User: The target is an alpha-D-phosphohexomutase alpha/beta/alpha domain-containing protein from Tumebacillus.

Target sequence, possibly a single domain: MAVAQWGSVGLFCEEDGWYGESSREMTFVQAAVVAQAVASYMKNEIGTRNGMIVGFSGDLRGYLYAERIAEVLAGNDVIVWLCEGEVSEGQLCHAIRQEGLDGGLLVTGFGRATLQGLKFLSPENEQIIPAHIEPYVREIEAGVRGLQVKPYAQASREGALLLCAFQM

Starting nanobody, numbered sequentially along the chain: QVQLVETGGGLVQPGGSLRLSCTASGFIFSRYPMTWYRQAPGKQRELVAVISQSFNLFNYTDSVRGRFTISRDNTKNMVYLQMNSLKPEDTAVYYCNVISGDSWGQGTQVTVSS

Structure prediction before any mutation:
Amino acid sequence: MAVAQWGSVGLFCEEDGWYGESSREMTFVQAAVVAQAVASYMKNEIGTRNGMIVGFSGDLRGYLYAERIAEVLAGNDVIVWLCEGEVSEGQLCHAIRQEGLDGGLLVTGFGRATLQGLKFLSPENEQIIPAHIEPYVREIEAGVRGLQVKPYAQASREGALLLCAFQM
Amino acid sequence: QVQLVETGGGLVQPGGSLRLSCTASGFIFSRYPMTWYRQAPGKQRELVAVISQSFNLFNYTDSVRGRFTISRDNTKNMVYLQMNSLKPEDTAVYYCNVISGDSWGQGTQVTVSS
Repeated sequence: MAVAQWGSVGLFCEEDGWYGESSREMTFVQAAVVAQAVASYMKNEIGTRNGMIVGFSGDLRGYLYAERIAEVLAGNDVIVWLCEGEVSEGQLCHAIRQEGLDGGLLVTGFGRATLQGLKFLSPENEQIIPAHIEPYVREIEAGVRGLQVKPYAQASREGALLLCAFQM
Repeated sequence: QVQLVETGGGLVQPGGSLRLSCTASGFIFSRYPMTWYRQAPGKQRELVAVISQSFNLFNYTDSVRGRFTISRDNTKNMVYLQMNSLKPEDTAVYYCNVISGDSWGQGTQVTVSS
């Protein structure tokens, strides 16, 4: 389903991810836009094969954003592992390497005195950075590209969204 | 063509244990997540456990968490389900499958009864 043009203020693209302003809480729409941009980039420039992983650090509000991100990835036909508990960047990087995943996103900043954002985790054999993906973010914000969402229940039933924990 | 053969079911008393095995063929086993499902009479088939290709990611349905353990052996093309502290509500036919797979084996019956 095509989605109407989003609001005018997006997340700031940094070297390792997309981050909000110090005075504003990140929104679900902002997270969904980044997730769509990641999915579109991977489809058009790389080719998705093994799926992606999404996690959160901080508190349980981060999970709700990770879940929305996973729904967008699943809506773009990306198999997605969604972490059910808090994870570190190191744990996600390890999983991406060991499982051969196409990359990941880490929701950060909730429950902390730092900016809320989405850290991008590149697959080991590619040097993908947020700047490569940012043109797709701008297209979605401008209404040139649509946002695709597959509800959690549907994605889970279809095996496109896999809730997970780590074997340590 | 995908073939899945489940074994290890049986009759057991509440609190008992069983170890289910699944032999998979017809695809490159190590490239895919594997799942266990179960289906009780009159109920829909439900996911029980999932394990990733290289064992680092897994999950369980809430009713079995802490009691069941999924594992796999990529050298033997096998996936396992260790079931401990079995309860009457675990009674079902258990199936393995490759994630998003359309082929099903015969399953293996697990009956938990005094």

Reply: All structures and outcomes here are computed rather than measured, so real binding may differ.

User: The first trial is Phe58Lys in the binder's CDR2. Phe58 rests against target Ala165, Phe166 and Gln167, and shares a backbone hydrogen bond with Ala165. What happens?

Reply: Predicted affinity decreases sharply, and the starting design remains the running best. The variant has no reliable placement on the target, suggesting that this version of the loop depends on the ring's packing.

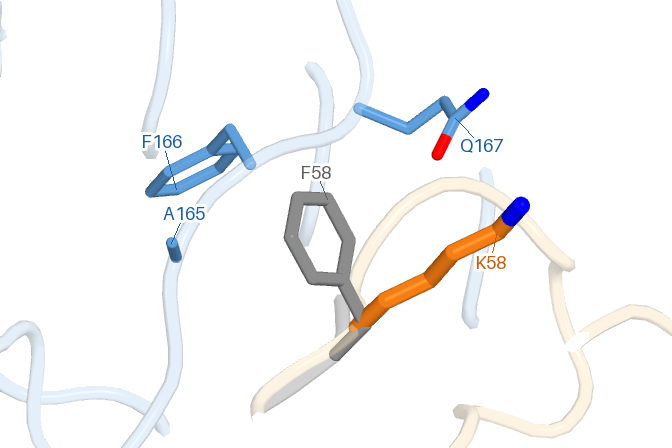
Phe58Lys is overlaid on the earlier pose beside target Ala165, Phe166 and Gln167, with the old side chain gray, the new one orange and target residues blue. The close-ups each come from a single predicted structure, whose polar contacts are dashed; the text goes by what most predictions agree on, which may be fewer bonds.

User: What about Ser52His with Asn56Thr? Both original CDR2 residues hydrogen-bond to target Glu99, and Ser52 also touches target Trp81.

Reply: There is a large decrease in predicted affinity, so neither is kept. No trustworthy complex emerges. Histidine may crowd a small space, or threonine may fall short of Glu99, but their effects cannot be separated.

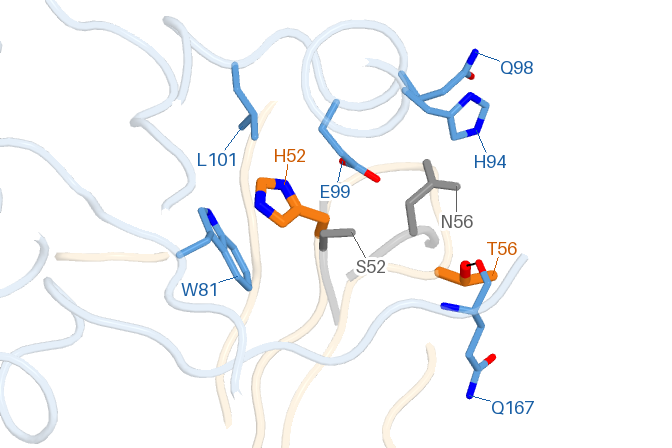
Ser52His and Asn56Thr appear with target Trp81, Gln98 and Glu99.

User: Binder Phe55, in CDR2, only grazes target Glu99 and Gln167. How does Phe55Ser fare?

Reply: Predicted affinity increases, and Ser55 joins the running best. Serine makes equally little contact, while binder Phe58 loses its packing against target Ala165. The contacts don't explain the gain, though a small polar residue may suit a position with little to bury.

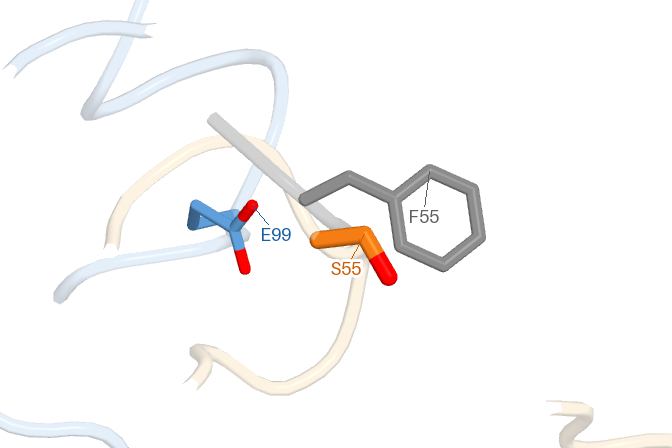
Phe55Ser is shown beside target Glu99.

User: Binder Leu57, in CDR2, sits among target Ile53, Trp81, Glu99, Cys164 and Phe166. What does Leu57Tyr do?

Reply: It decreases predicted affinity greatly, so leucine stays. The binder's position becomes uncertain. Tyrosine's ring and hydroxyl probably fit poorly in this mostly hydrophobic patch.

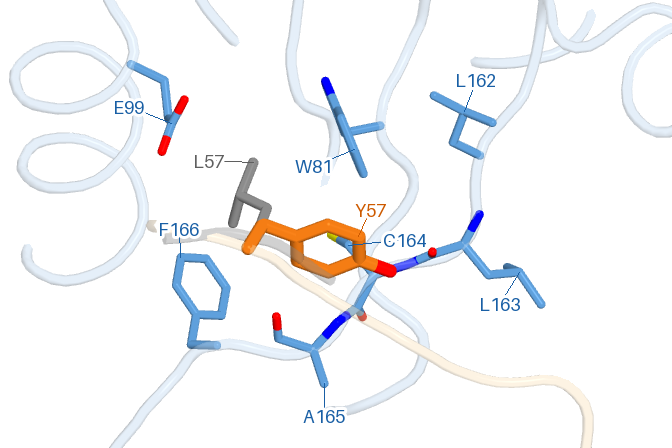
Leu57Tyr is overlaid on the earlier pose near target Trp81, Cys164 and Phe166.

User: And Val50Ile with Leu57Thr? Binder Val50, also in CDR2, touches target Trp81 and Leu162, beside the patch that Leu57 covers.

Reply: Predicted affinity decreases steeply, and both are discarded. There is no dependable structure to inspect. Threonine may be too short and polar to replace leucine, although the bulkier isoleucine could also contribute.

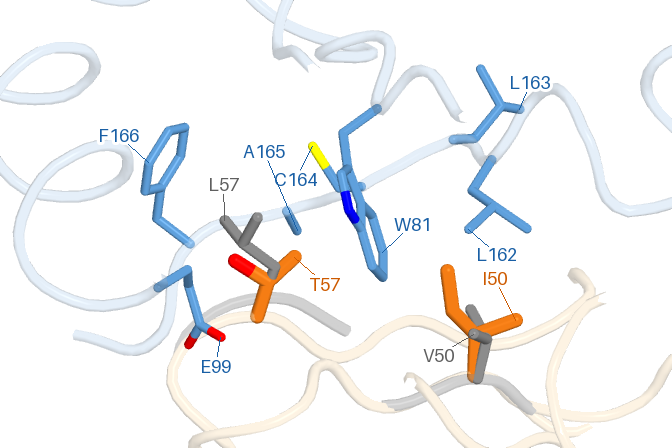
Val50Ile and Leu57Thr are overlaid on the earlier pose near target Trp81, Leu162 and Phe166.

User: How about Ser52Pro? Binder Ser52 lies against target Trp81 and Glu99, hydrogen-bonding to the latter.

Reply: Serine stays, because predicted affinity decreases by a wide margin. The variant cannot be placed with confidence. Proline cannot donate a hydrogen bond and restricts the backbone, either of which could upset the fit around Glu99.

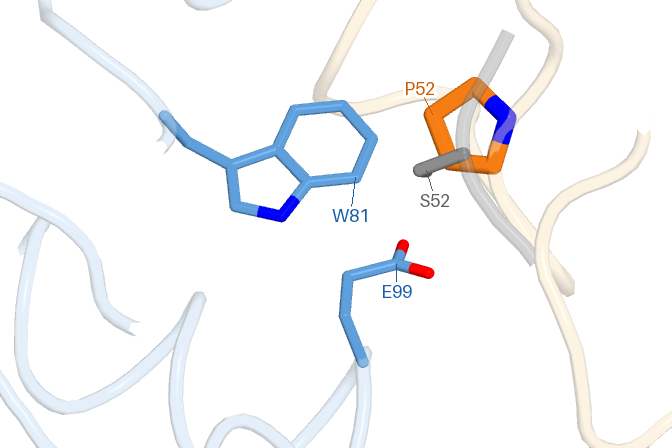
Ser52Pro appears with target Trp81 and Glu99.

User: In CDR3, binder Ile99 touches target Ile79, Gly159 and Leu162. What follows from Ile99Leu?

Reply: An increase in predicted affinity makes this the running best. Leucine keeps Ile79 and Gly159 and trades Leu162 for target Ala160. Binder Pro33 now reaches target Ile79, and binder Asn56 touches target Gln98 and hydrogen-bonds to its backbone, while binder Phe58 loses its backbone bond to target Ala165. Moving the side chain's branch point may let the whole binder settle differently.

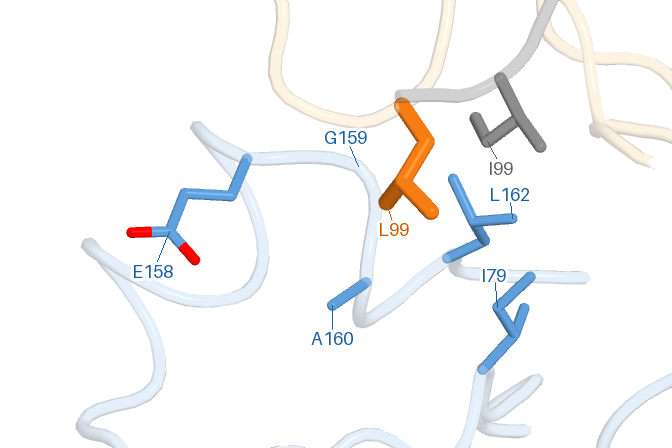
Ile99Leu is shown among target Ile79, Gly159, Ala160 and Leu162.

User: Binder Arg31, in CDR1, has no consistent contact with the target. What does Arg31His do?

Reply: Predicted affinity decreases sharply, so arginine is retained. No convincing bound arrangement appears, and the contacts offer no explanation.

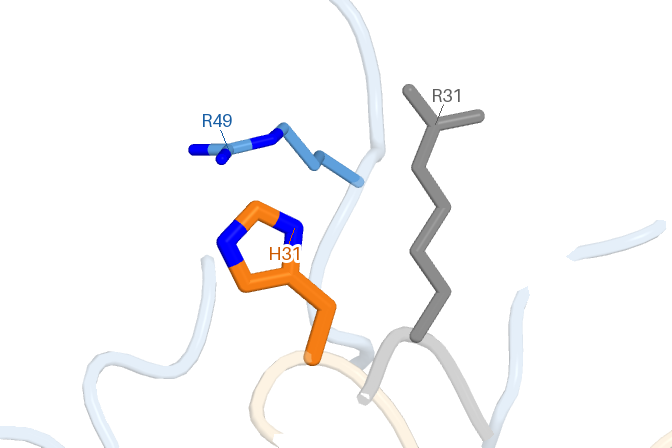
Arg31His appears with target Arg49.

User: Binder Ser100, in CDR3, pairs its backbone with that of target Glu158. How does Ser100Asp fare?

Reply: It brings a large decrease in predicted affinity and is dropped. The new contacts are too uncertain to describe, but repulsion between aspartate and the nearby glutamate is a plausible cause.

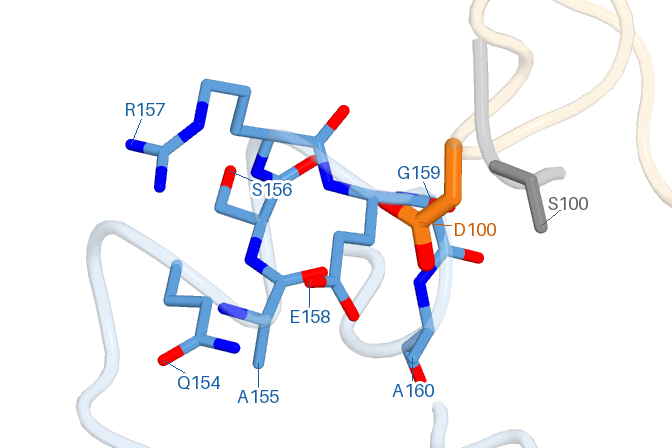
Ser100Asp is overlaid on the earlier pose near target Arg157, Glu158 and Gly159.

User: Next come Ile51Tyr and Ser54Ala in CDR2. Ile51 only brushes target Trp81, while the backbone of Ser54 hydrogen-bonds to target Glu99. What is the result?

Reply: Together they decrease predicted affinity greatly, leaving the running best unchanged. The complex is poorly defined. Tyrosine might distort the loop's base, or the serine hydroxyl might support its turn; this trial cannot distinguish the two.

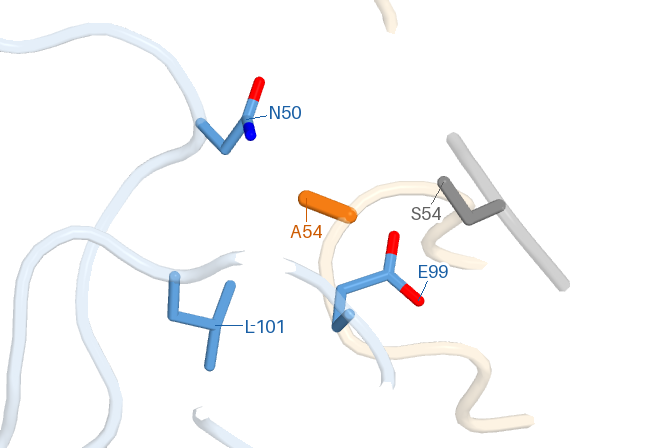
Ser54Ala is overlaid on the earlier pose near target Asn50, Glu99 and Leu101.

User: What about Ser54Gln with Ser100Arg? These binder serines make backbone hydrogen bonds to target Glu99 and Glu158, respectively.

Reply: Predicted affinity decreases, and the pair is set aside. Gln54 keeps the bond and adds packing against Glu99, while Arg100 gives up the Glu158 bond and touches target Gly159. Binder Asn56 and Phe58 gain backbone bonds to target Gln167 and Ala165. However, binder Pro33 and Leu99 lose contact with target Ile79 and Ala160, respectively, and Asn56 loses its bond to target Gln98. Those losses may outweigh the gains, but neither substitution can be singled out.

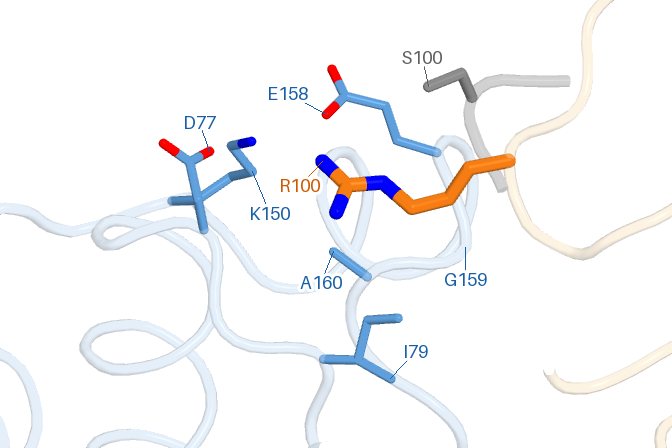
Ser100Arg is shown with target Ile79, Glu158 and Gly159.

User: Binder Gln53, in CDR2, hydrogen-bonds to the backbone of target Asn50 and, through its own backbone, to target Glu99. What does Gln53Asn do?

Reply: The decrease in predicted affinity is large, so glutamine stays. Asparagine holds Glu99 but loses Asn50, plausibly because it is one carbon shorter. Elsewhere, backbone bonds form to target Ala165 and Gln167, and the bond to target Gln98 passes from binder Asn56 to Ser54. Binder Asn59 loses a bond to target Glu84, and binder Pro33 leaves target Ile79. This wider rearrangement may matter more than any single bond.

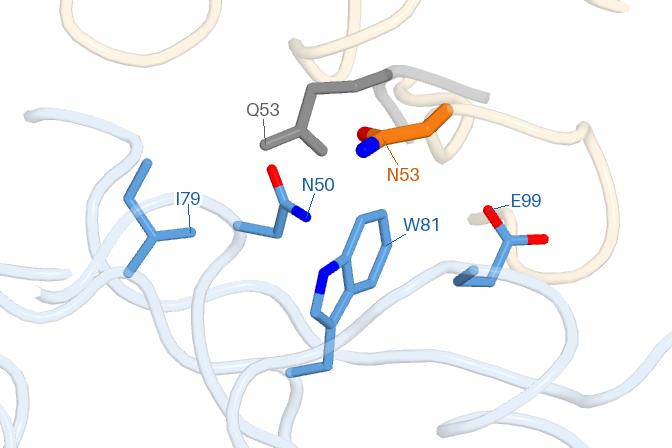
Gln53Asn appears with target Asn50, Ile79, Trp81 and Glu99.

User: Binder Leu57 now touches target Ile53, Trp81 and Phe166. How does Leu57Trp fare?

Reply: Predicted affinity decreases steeply, and leucine remains. No credible placement is found. Taken with tyrosine and threonine, this suggests that the patch prefers a medium-sized aliphatic side chain.

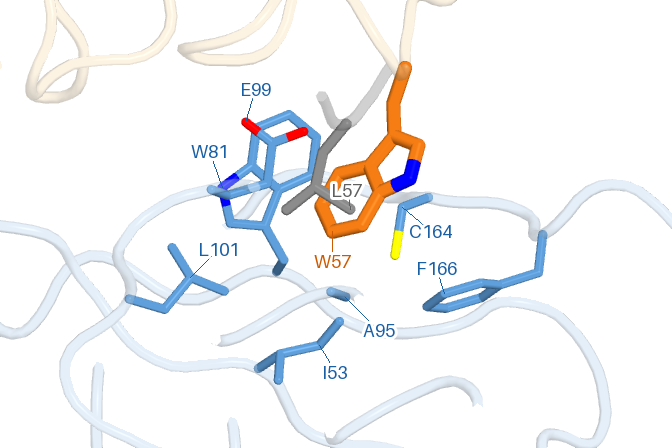
Leu57Trp is shown among target Ile53, Trp81 and Phe166.

User: What about Asn56Leu with Ser100Arg? Binder Asn56 touches and hydrogen-bonds to target Gln98 and Glu99, and binder Ser100 has its backbone bond to target Glu158.

Reply: Predicted affinity increases, and both enter the running best. Leu56 loses asparagine's side-chain bonds but nestles against target His94, Ala95, Gln98, Glu99 and Phe166, with backbone bonds to Glu99 and Gln167. Arg100 exchanges the Glu158 bond for contact with target Ile79 and Gly159.

Binder Gln53 and Ser54 add bonds to target Glu99, and binder Phe58 regains its bond to target Ala165. Meanwhile, Gln53 releases target Asn50, and binder Pro33 leaves target Ile79 and Leu162. Leucine may help by burying nonpolar surface between the target's helix and Phe166, but no trial isolates it.

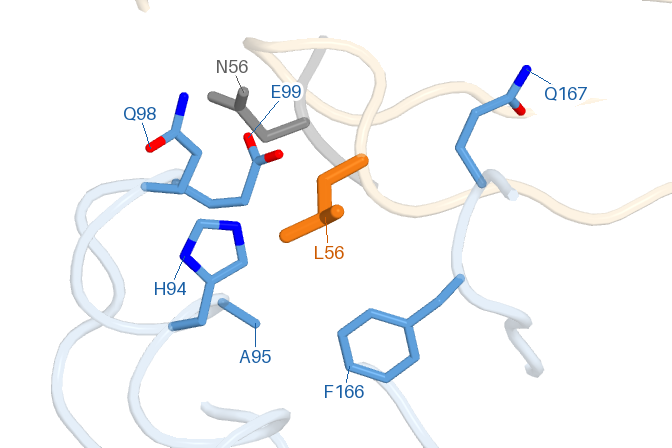
Asn56Leu appears with target His94, Ala95, Gln98, Glu99 and Phe166.

User: Binder Phe58 lies along target Ala165, Phe166 and Gln167, with a backbone bond to Ala165. What does Phe58Lys do here?

Reply: It increases predicted affinity and is carried forward, although the same substitution fares far worse in the starting design. Lys58 touches only Gln167, and binder Pro33 loses its packing against target Trp81, so the contacts don't account for the gain. Perhaps binder Leu56, now covering Phe166, makes the ring dispensable, though other positions have changed too.

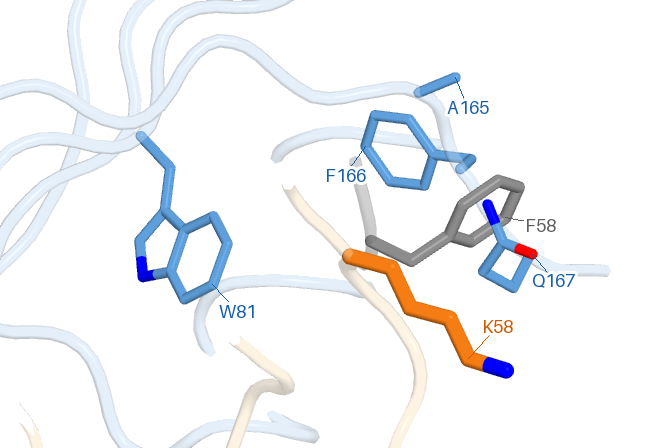
Phe58Lys is shown with target Ala165, Phe166 and Gln167.

User: And Pro33Phe with Ser54Gln? Binder Pro33, in CDR1, just skims target Trp81, while binder Ser54 touches target Gln98 and bonds to target Glu99 through both backbone and side chain.

Reply: Predicted affinity is essentially unchanged, so the running best stands. Phe33 meets target Asn50 and Trp81, and Gln54 swaps the side-chain bond to Glu99 for packing. Binder Gln53 loses its bond to Glu99's backbone, and binder Leu56 and Leu57 lose target His94 and Cys164, respectively. Gains and losses seem to cancel.

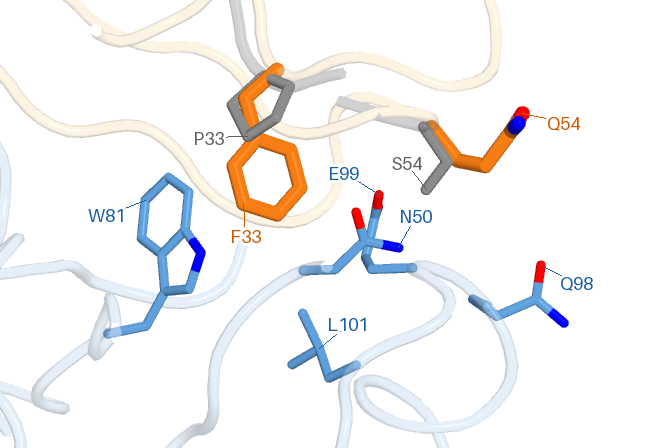
Pro33Phe and Ser54Gln appear with target Asn50, Trp81, Gln98 and Glu99.

User: Which design is best overall?

Reply: The one carrying Phe55Ser, Asn56Leu, Phe58Lys, Ile99Leu and Ser100Arg. Its predicted affinity is far above that of the starting design, and its interface is modelled with confidence.

Final sequence: QVQLVETGGGLVQPGGSLRLSCTASGFIFSRYPMTWYRQAPGKQRELVAVISQSSLLKNYTDSVRGRFTISRDNTKNMVYLQMNSLKPEDTAVYYCNVLRGDSWGQGTQVTVSS

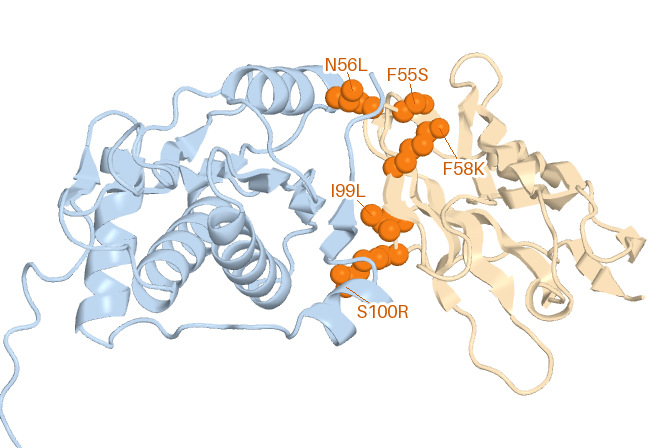
The final complex shows the target in pale blue and the binder in pale orange, with side chains that differ from the start as orange spheres.

User: What does this target want from a binder?

Reply: The predictions favor an interface carried mainly by CDR2. Polar binder residues Ser52, Gln53 and Ser54 hydrogen-bond to target Glu99. Binder Leu56 and Leu57 supply aliphatic packing, the first against target His94, Ala95 and Phe166, the second against target Ile53, Trp81, Cys164 and Phe166. Binder Val50 covers target Trp81 and Leu162, and binder Asn59 bonds to the backbone of target Leu163. In CDR3, Leu99 and Arg100 meet target Ile79.

On the binder, the predictions also favor a small polar residue at 55, and lysine at 58 once the other substitutions are present. They argue against aromatic rings at 57, proline at 52, a shorter amide at 53, aspartate at 100 and histidine at 31.